Interviewer: We start with a 116-residue nanobody and its target, a cupin domain-containing protein from a Poribacteria bacterium.

Target: MAENLMEEAESAASGRASLTLARGHELTVVLVALKANNVLEEHPAPAAATVITLSGSIIFTTSADKITMEQGEGVAFTGDVLHSVYASEDSAFLVVIGGKQPG

Starting nanobody: EVQLVESGGGLVQAGGSLRLFCAASGFTVSDNDVAWLRQAPGKRREWVALIWDSGRLYYADSVKDRFTISRDNAKNTVSLQMNSLKPEDTAIYFCARQDDLGVDLWGQGTQVTVSS

Backbone model:
């Protein structure tokens, strides 16, 4: 699954491919493949979220932090936090997004 | 076809106001996250404002209390009201749609120039 997604990322202009593994009212899980030297551009988090590196090495960046995350390492952050992800090598990671809470 | 088209840009004096419009086609603004970003010459593109599909709002600190994002579901548009404009607000303003991983659709941009 991750290897097929990486092949898809290799042929994409963005160097990225993703697959939604779960989508529910209270949880979304997305598998992302990102080719080396490509970036998931800075954007605000839709809700509280966690990023977990499954393979490779990524750099997770916010205004306050810059964290290198290798296999098995993860970070959690709240909604609205601007963040980006840079792949220093071919990488696969999970994005786990909590549900959007009313009010 | 799926697209975003910006309008309302122009030249305005510092302290003035301007309203930008973003018309969406091929999807419904109320069901999507829609944002304004801007890029000044020689600088990186930065987030300005976002309206989530839920109606929740996000603003960059630099524009908070001066800019207001809103949507008109009947016209399928998102707008950005910009008040108390400063020369540093000069930029190309882009309408964008995002998914869970960031922007997946860009408009072509509209120029805003604030003269001192």
């Amino acid at each position: 699954m991750a290897e097929n997604l990486m092949e898809e990322a290799e042929s994409a202009a963005s160097g990225r491919a993703s697959l939604t593994l779960a989508r529910g009212h209270e949880l979304t899980v997305v598998l992302v493949a990102l080719k080396a030297n490509n970036v998931l551009e800075e954007h605000p988090a839709p809700a509280a979220a966690t990023v977990i590196t499954l393979s490779g090495s990524i750099i997770f960046t916010t205004s306050a932090d810059k964290i290198t995350m290798e296999q098995g390492e993860g970070v959690a952050f709240t909604g609205d936090v601007l963040h980006s992800v840079y792949a220093s090598e071919d990488s696969a990671f999970l994005v786990v997004i909590g549900g959007k809470q009313p009010g | 076809e799926v697209q975003l088209v910006e309008s309302g840009g122009g030249l305005v004096q510092a302290g003035g106001s301007l309203r930008l419009f973003c018309a969406a086609s091929g999807f419904t603004v109320s069901d999507n996250d829609v944002a304004w970003l801007r890029q000044a010459p020689g600088k990186r593109r930065e987030w300005v404002a976002l309206i989530w599909d839920s109606g929740r709002l996000y603003y960059a600190d630099s524009v908070k209390d001066r800019f207001t994002i809103s949507r008109d579901n009947a016209k399928n548009t998102v707008s950005l009201q910009m008040n108390s404009l400063k020369p540093e607000d000069t930029a190309i303003y882009f309408c964008a749609r995002q998914d869970d991983l960031g922007v997946d659709l860009w408009g072509q941009g509209t120029q805003v120039t604030v003269s001192s």

How does it sit?

Designer: Every structure and binding effect here is computed, not measured. Numbering runs sequentially along each chain, with no antibody scheme.

The nanobody's framework Trp47 hydrogen-bonds to the backbone of target Glu42 and rests against His43, Pro44 and Leu82. In CDR2, Trp52 covers target Pro44, Ala45 and Pro46, Tyr58 lies against Asp80 and Leu82, and Arg56 binds Asp80 and the Pro46 backbone. Asp33 in CDR1 and Asp53 in CDR2 both pair with target Lys100. In CDR3, Asp100 pairs with target Arg23, while Leu101 nestles against Val32, Leu40 and Val95. This design is our baseline until a mutant surpasses it.

Interviewer: What happens when the nanobody gets p.Arg56Lys and p.Tyr58Phe in CDR2, plus p.Gly102Asp in CDR3?

Designer: The mutant is inferior by the score, and its placement is uncertain. Lysine offers fewer hydrogen-bond donors than arginine, phenylalanine lacks tyrosine's hydroxyl, and aspartate adds charge where glycine only grazes target His43. Any of these could matter.

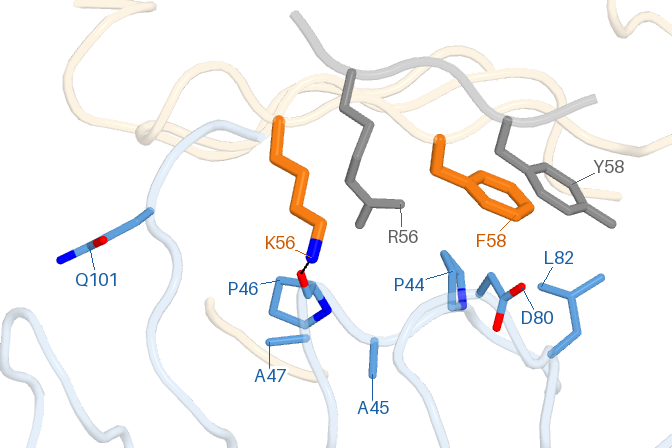
Mutations p.Arg56Lys and p.Tyr58Phe near target Pro46, Asp80 and Leu82, with old side chains gray, new ones orange and target residues blue. Here and below, any dashes link polar atoms that lie close in one sampled model; only those that persist from model to model count as bonds in the text.

Interviewer: And p.Gly102Arg alone?

Designer: It is predicted to destabilize the complex. No reliable pose emerges, so the cause is open, though a positive side chain may be unwelcome near target Arg16.

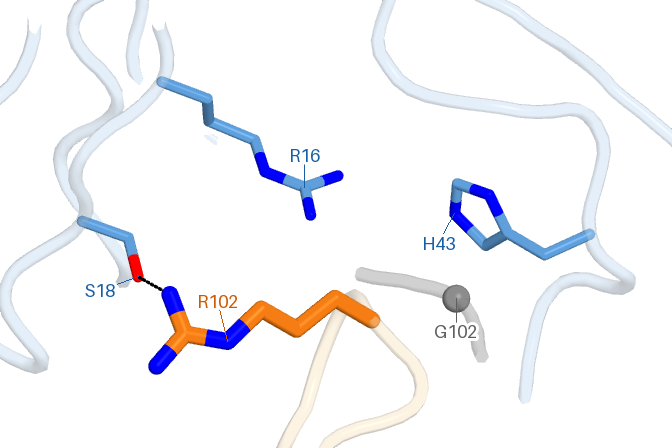
Mutation p.Gly102Arg with target Arg16, Ser18 and His43.

Interviewer: How about p.Gly102Tyr?

Designer: It is about level by the score, so the baseline stays. The ring leans on target Arg16, and the nanobody's Ser54 picks up target Lys100. Meanwhile, the Asp53 salt bridge and Leu101's backbone hydrogen bond to target Arg16 disappear. Gains and losses seem to cancel, and bulk alone apparently isn't an obstacle here.

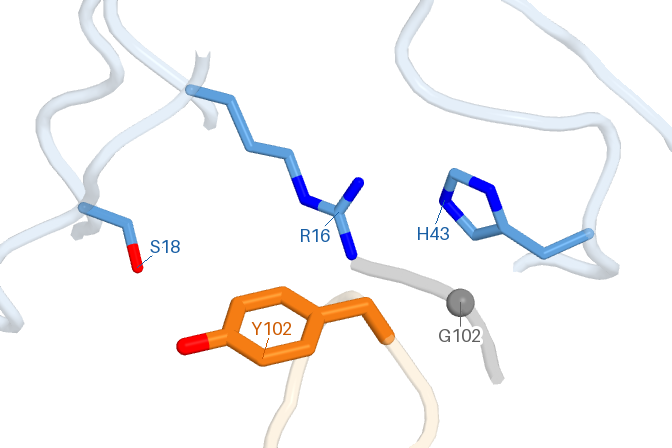
Mutation p.Gly102Tyr with target Arg16, Ser18 and His43.

Interviewer: What does p.Trp52Leu do in CDR2?

Designer: That mutant is inferior by the score and has no trustworthy pose. Tryptophan lays a flat face across target Pro44, Ala45 and Pro46. Proline rings pack well against aromatics, and branched leucine probably can't supply that surface.

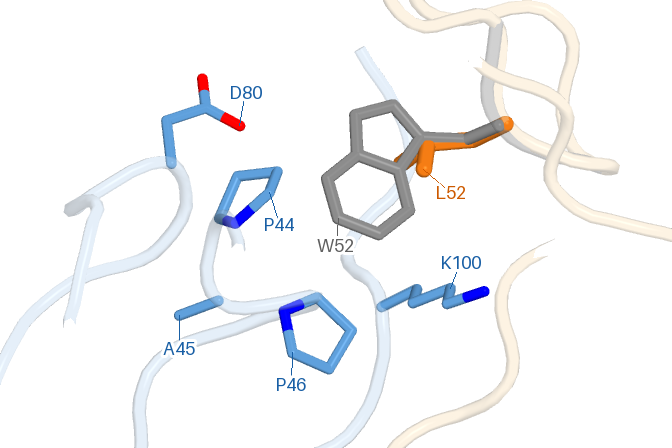
Mutation p.Trp52Leu, overlaid on the earlier pose, with target Pro44, Ala45 and Pro46.

Interviewer: And next door, p.Asp53Ser?

Designer: It is predicted to stabilize the complex and becomes the baseline. The salt bridge to target Lys100 goes, and serine makes no lasting contact. But the nanobody's Trp52 gains a hydrogen bond to target Asp80, and its Gln98 now meets His43 and bonds to the Pro44 backbone. Perhaps a small, neutral residue lets the loops settle better.

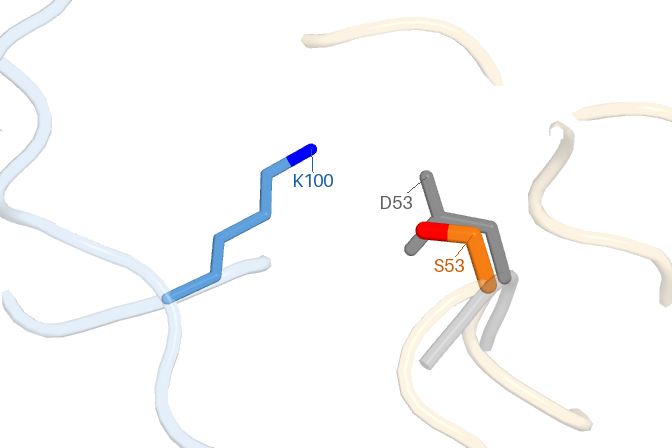
Mutation p.Asp53Ser with target Lys100.

Interviewer: Now take p.Tyr58Leu with the CDR3 mutations p.Gln98Tyr and p.Gly102Leu.

Designer: The combination is far inferior by the score, with no dependable pose. It removes the ring beside target Asp80, replaces the amide bonded to the Pro44 backbone, and adds bulk near His43. Their effects can't be separated.

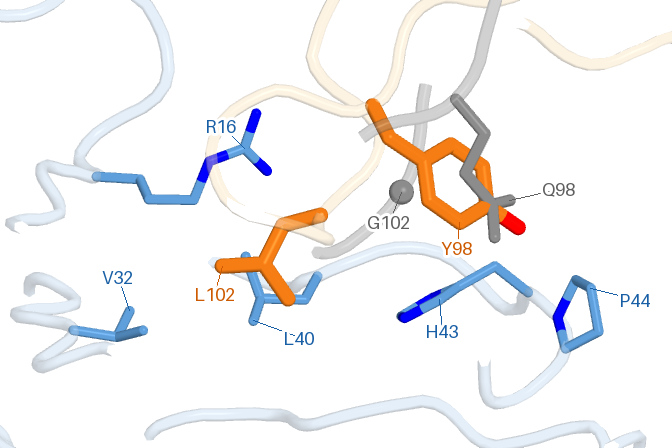
Mutations p.Gln98Tyr and p.Gly102Leu near target Arg16, His43 and Pro44.

Interviewer: What about p.Asp33Trp in CDR1?

Designer: It is predicted to stabilize the complex greatly, and we carry it forward with Ser53. The remaining salt bridge to target Lys100 gives way to an indole ring against target Pro46 and Pro102. An exposed charge pair competes with water, whereas covering two prolines buries nonpolar surface, which likely explains the gain.

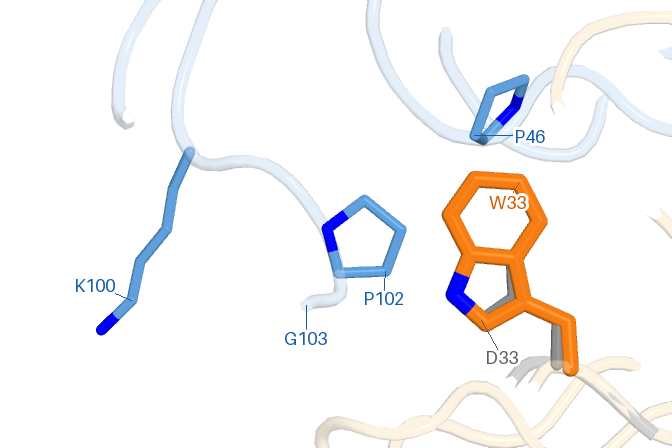
Mutation p.Asp33Trp with target Pro46, Lys100 and Pro102.

Interviewer: How does p.Arg56Lys fare by itself?

Designer: By the score, it is inferior to the new baseline. Lysine keeps the salt bridge to target Asp80 but drops the hydrogen bond to the Pro46 backbone. Arginine's broad guanidinium group may hold both partners more readily.

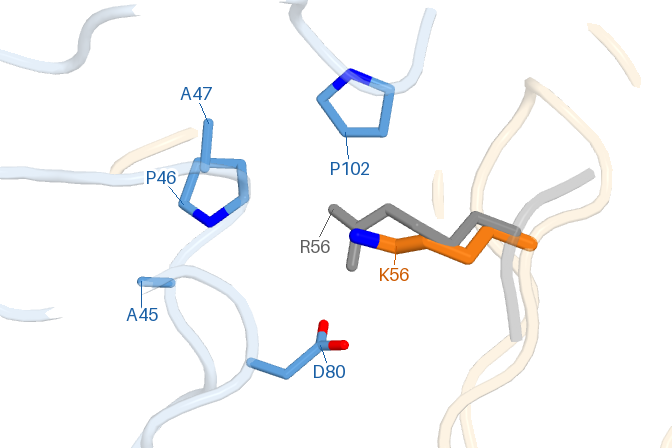
Mutation p.Arg56Lys with target Pro46 and Asp80.

Interviewer: And p.Ser53His?

Designer: The prediction is that it destabilizes the complex. With Trp33 present, Ser53 hydrogen-bonds to the backbone of target Pro102. Histidine merely brushes Gln101, Pro102 and Gly103, suggesting that a small hydroxyl fits this spot better.

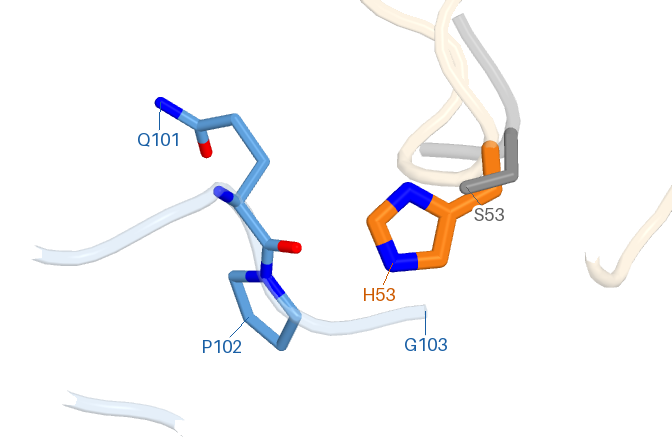
Mutation p.Ser53His with target Gln101, Pro102 and Gly103.

Interviewer: Suppose we combine p.Ser30Arg in CDR1 with p.Trp52Tyr and p.Arg56Lys.

Designer: That mutant is inferior by the score. Position 30 makes no steady contact either way. Tyr52 keeps target Pro46 and Pro102 but gives up Pro44, Ala45 and the bond to Asp80. Lys56 retains both of arginine's interactions this time. The nanobody's Trp33 and Ser54 gain bonds to the target backbone, while Gln98 loses His43 and Pro44. Lysine is a suspect, given its result alone, but the contacts don't settle it.

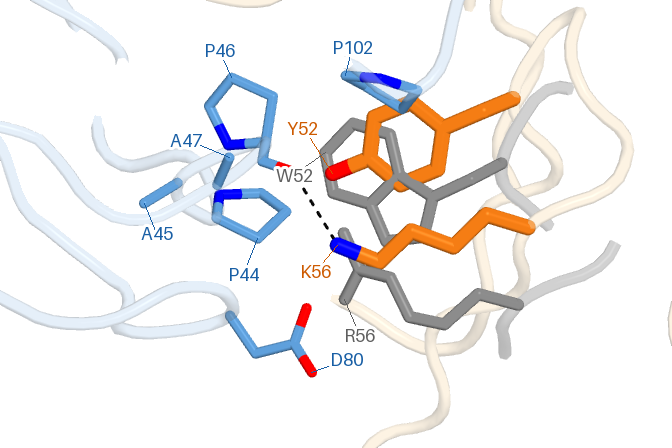
Mutations p.Trp52Tyr and p.Arg56Lys with target Pro44, Pro46, Asp80 and Pro102.

Interviewer: What of p.Trp33Leu, p.Arg56Ile and p.Gly102Ile?

Designer: Together they are predicted to destabilize the complex severely, and the pose becomes unreliable. The nanobody loses its ring against target Pro46 and Pro102 and its charged partner for Asp80, while gaining a branched residue near His43. Aliphatic side chains can't supply those aromatic and polar interactions, though no single mutation can be blamed.

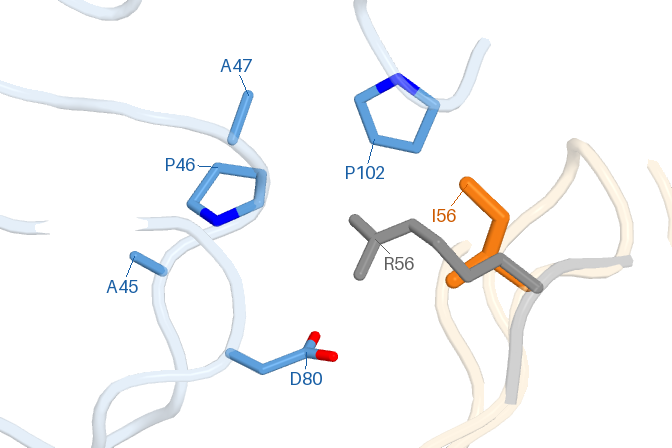
Mutation p.Arg56Ile, overlaid on the earlier pose, with target Pro46, Asp80 and Pro102.

Interviewer: And within CDR3, p.Asp100Leu, p.Leu101Phe and p.Gly102Pro?

Designer: This mutant is far inferior by the score and can't be placed with confidence. Leucine cannot pair with target Arg23, phenylalanine may crowd the patch of Val30, Val32 and Leu40, and proline restricts the loop's backbone. All are plausible contributors.

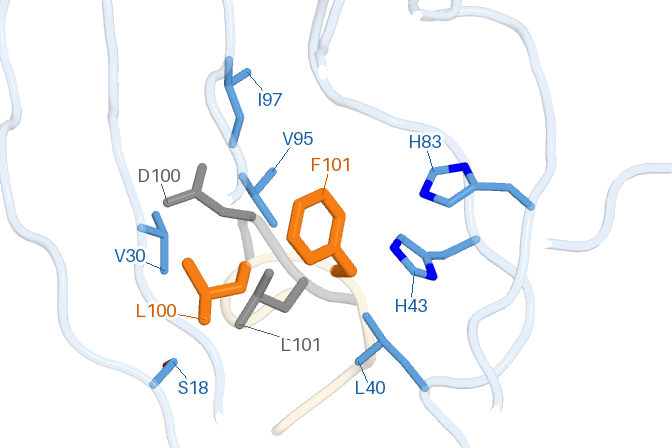
Mutations p.Asp100Leu and p.Leu101Phe near target Val30, Leu40, Val95 and Ile97.

Interviewer: What does p.Tyr58Met give?

Designer: It is predicted to destabilize the complex. Methionine stays against target Asp80 but trades Leu82 for Pro44. The nanobody's Trp47 loses its hold on target Glu42 and His43, and Trp52 loses its bond to Asp80. CDR3 makes new contacts with target Arg16 and His43, evidently without compensating. The tyrosine ring may help keep its aromatic neighbours seated.

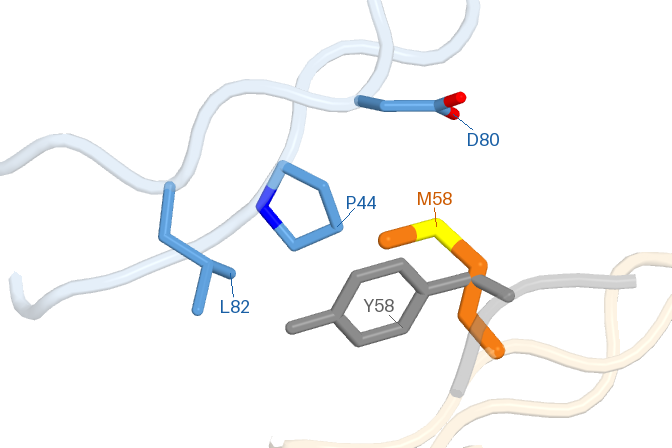
Mutation p.Tyr58Met with target Pro44, Asp80 and Leu82.

Interviewer: Consider p.Ser53Thr, p.Ser54Thr and p.Leu57Glu, all in CDR2.

Designer: The set is inferior by the score. Thr53 lacks serine's bond to the target Pro102 backbone, and positions 54 and 57 lose their faint contacts with Pro102 and Asp80, respectively. Branching may hinder the turn, or glutamate may be repelled by Asp80.

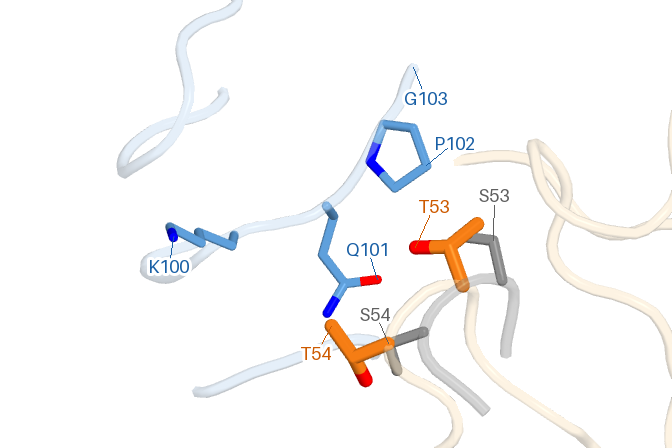
Mutations p.Ser53Thr and p.Ser54Thr with target Lys100, Gln101, Pro102 and Gly103.

Interviewer: How about p.Leu101Thr?

Designer: This one mutation is predicted to destabilize the complex greatly. Leucine reaches target Val30, Val32 and Leu40, whereas threonine keeps only Leu40. A new backbone hydrogen bond to target His43 doesn't make up for it, nor does the nanobody's Asp100 touching Val30. The shorter, polar side chain probably leaves a hydrophobic patch underfilled.

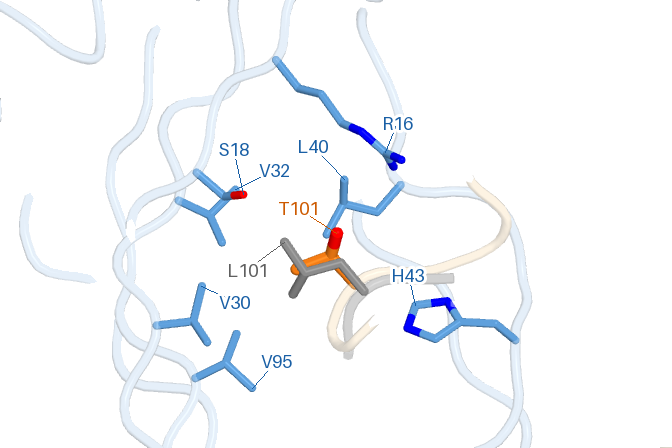
Mutation p.Leu101Thr with target Val30, Val32, Leu40 and His43.

Interviewer: And p.Ser54His, p.Tyr58Arg and p.Gly102Pro?

Designer: By the score they are far inferior, and no convincing pose results. They enlarge a residue beside target Pro102, remove the ring against Asp80 and Leu82, and stiffen CDR3. Both mutants with proline at 102 fare badly, but each carries other mutations.

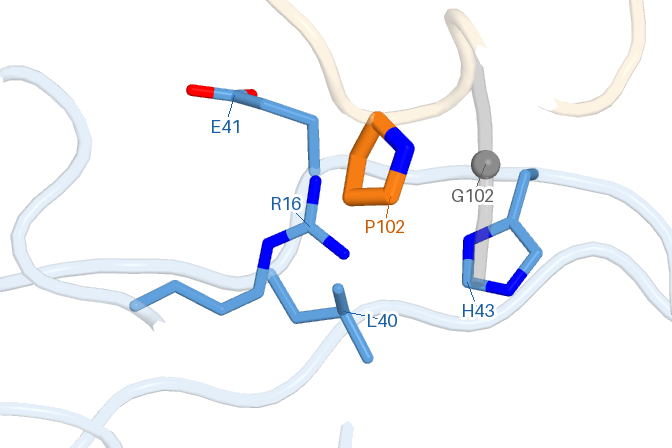
Mutation p.Gly102Pro, overlaid on the earlier pose, with target Arg16, Leu40 and His43.

Interviewer: What happens with p.Asp100Asn?

Designer: It is predicted to destabilize the complex. Asparagine still lies against target Ile97 but loses the salt bridge to Arg23, and the nanobody's Leu101 slips off Val30. Since the two side chains are so similar in shape, the charge is probably what counts.

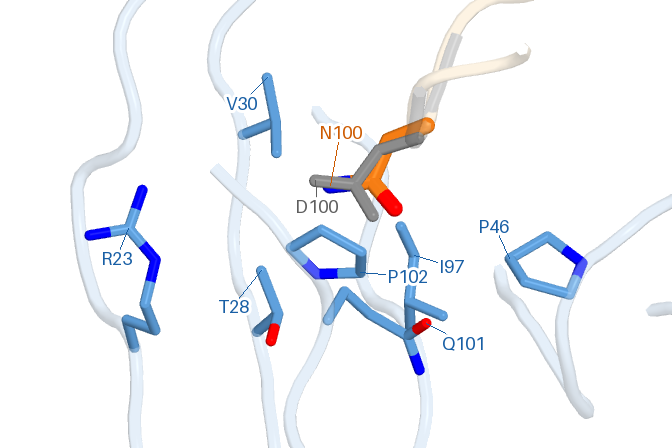
Mutation p.Asp100Asn with target Arg23, Val30 and Ile97.

Interviewer: And p.Ser30Arg and p.Trp52Tyr combined with p.Gln98Ser?

Designer: That mutant is superior by the score and becomes the baseline. Arg30 and Ser98 make no steady contact, so glutamine's hold on target His43 and Pro44 is gone. Tyr52 again covers Pro46 and Pro102. The nanobody's Trp33 and Ser54 bond to the backbones of target Gly103 and Pro102, respectively, and Tyr58 reaches Pro44, though Leu101 leaves Val30.

The earlier mutant with Arg30 and Tyr52 gains those backbone bonds too, so they don't explain the difference. This one keeps Arg56 and shortens residue 98, and either could matter.

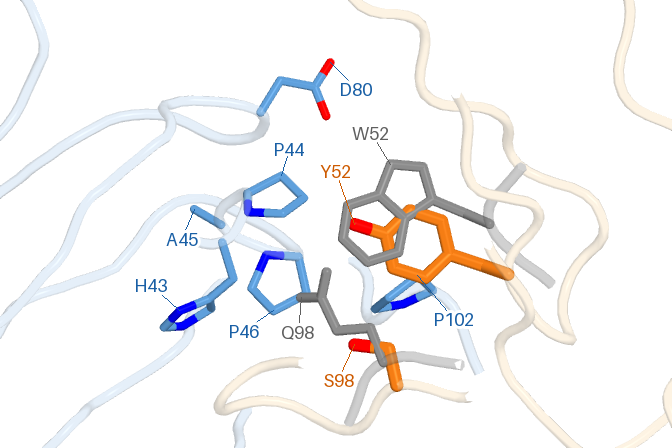
Mutations p.Trp52Tyr and p.Gln98Ser with target His43, Pro44, Pro46 and Pro102.

Interviewer: Where does that leave the design?

Designer: That mutant is the best overall, far superior to the start by the score, with a confidently predicted interface. It carries p.Ser30Arg, p.Asp33Trp, p.Trp52Tyr, p.Asp53Ser and p.Gln98Ser.

Final nanobody: EVQLVESGGGLVQAGGSLRLFCAASGFTVRDNWVAWLRQAPGKRREWVALIYSSGRLYYADSVKDRFTISRDNAKNTVSLQMNSLKPEDTAIYFCARSDDLGVDLWGQGTQVTVSS

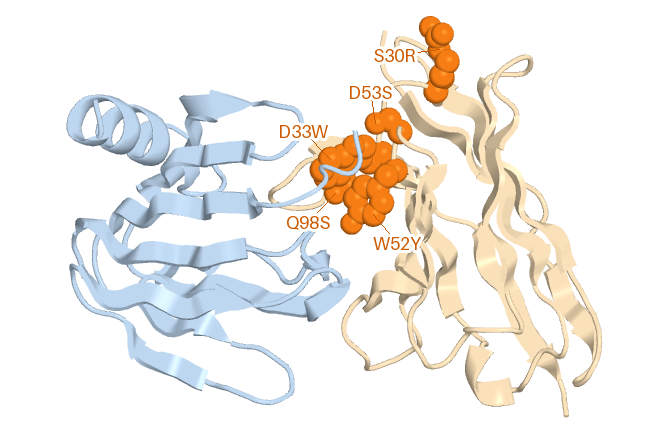
The whole final complex, with the target pale blue, the nanobody pale orange and side chains that differ from the start as orange spheres.

Interviewer: So what does this target want from a binder?

Designer: The predictions favor aromatic rings over its prolines: tryptophan at nanobody position 33, and tyrosine or tryptophan at 52, against target Pro46 and Pro102. Trp47 and Tyr58 cover the neighbouring surface around target Pro44. Small serines at 53 and 54 suit hydrogen bonding to the target backbone at Gly103 and Pro102.

They also favor two charge pairs, nanobody Arg56 with target Asp80 and nanobody Asp100 with target Arg23, along with leucine at 101 against target Val32 and Leu40. The salt bridges to target Lys100 appear dispensable.

In the nanobody, they argue against giving up the rings at 52 and 58, enlarging 53, putting lysine at 56, neutralizing 100, making 101 short and polar, or placing arginine at 102.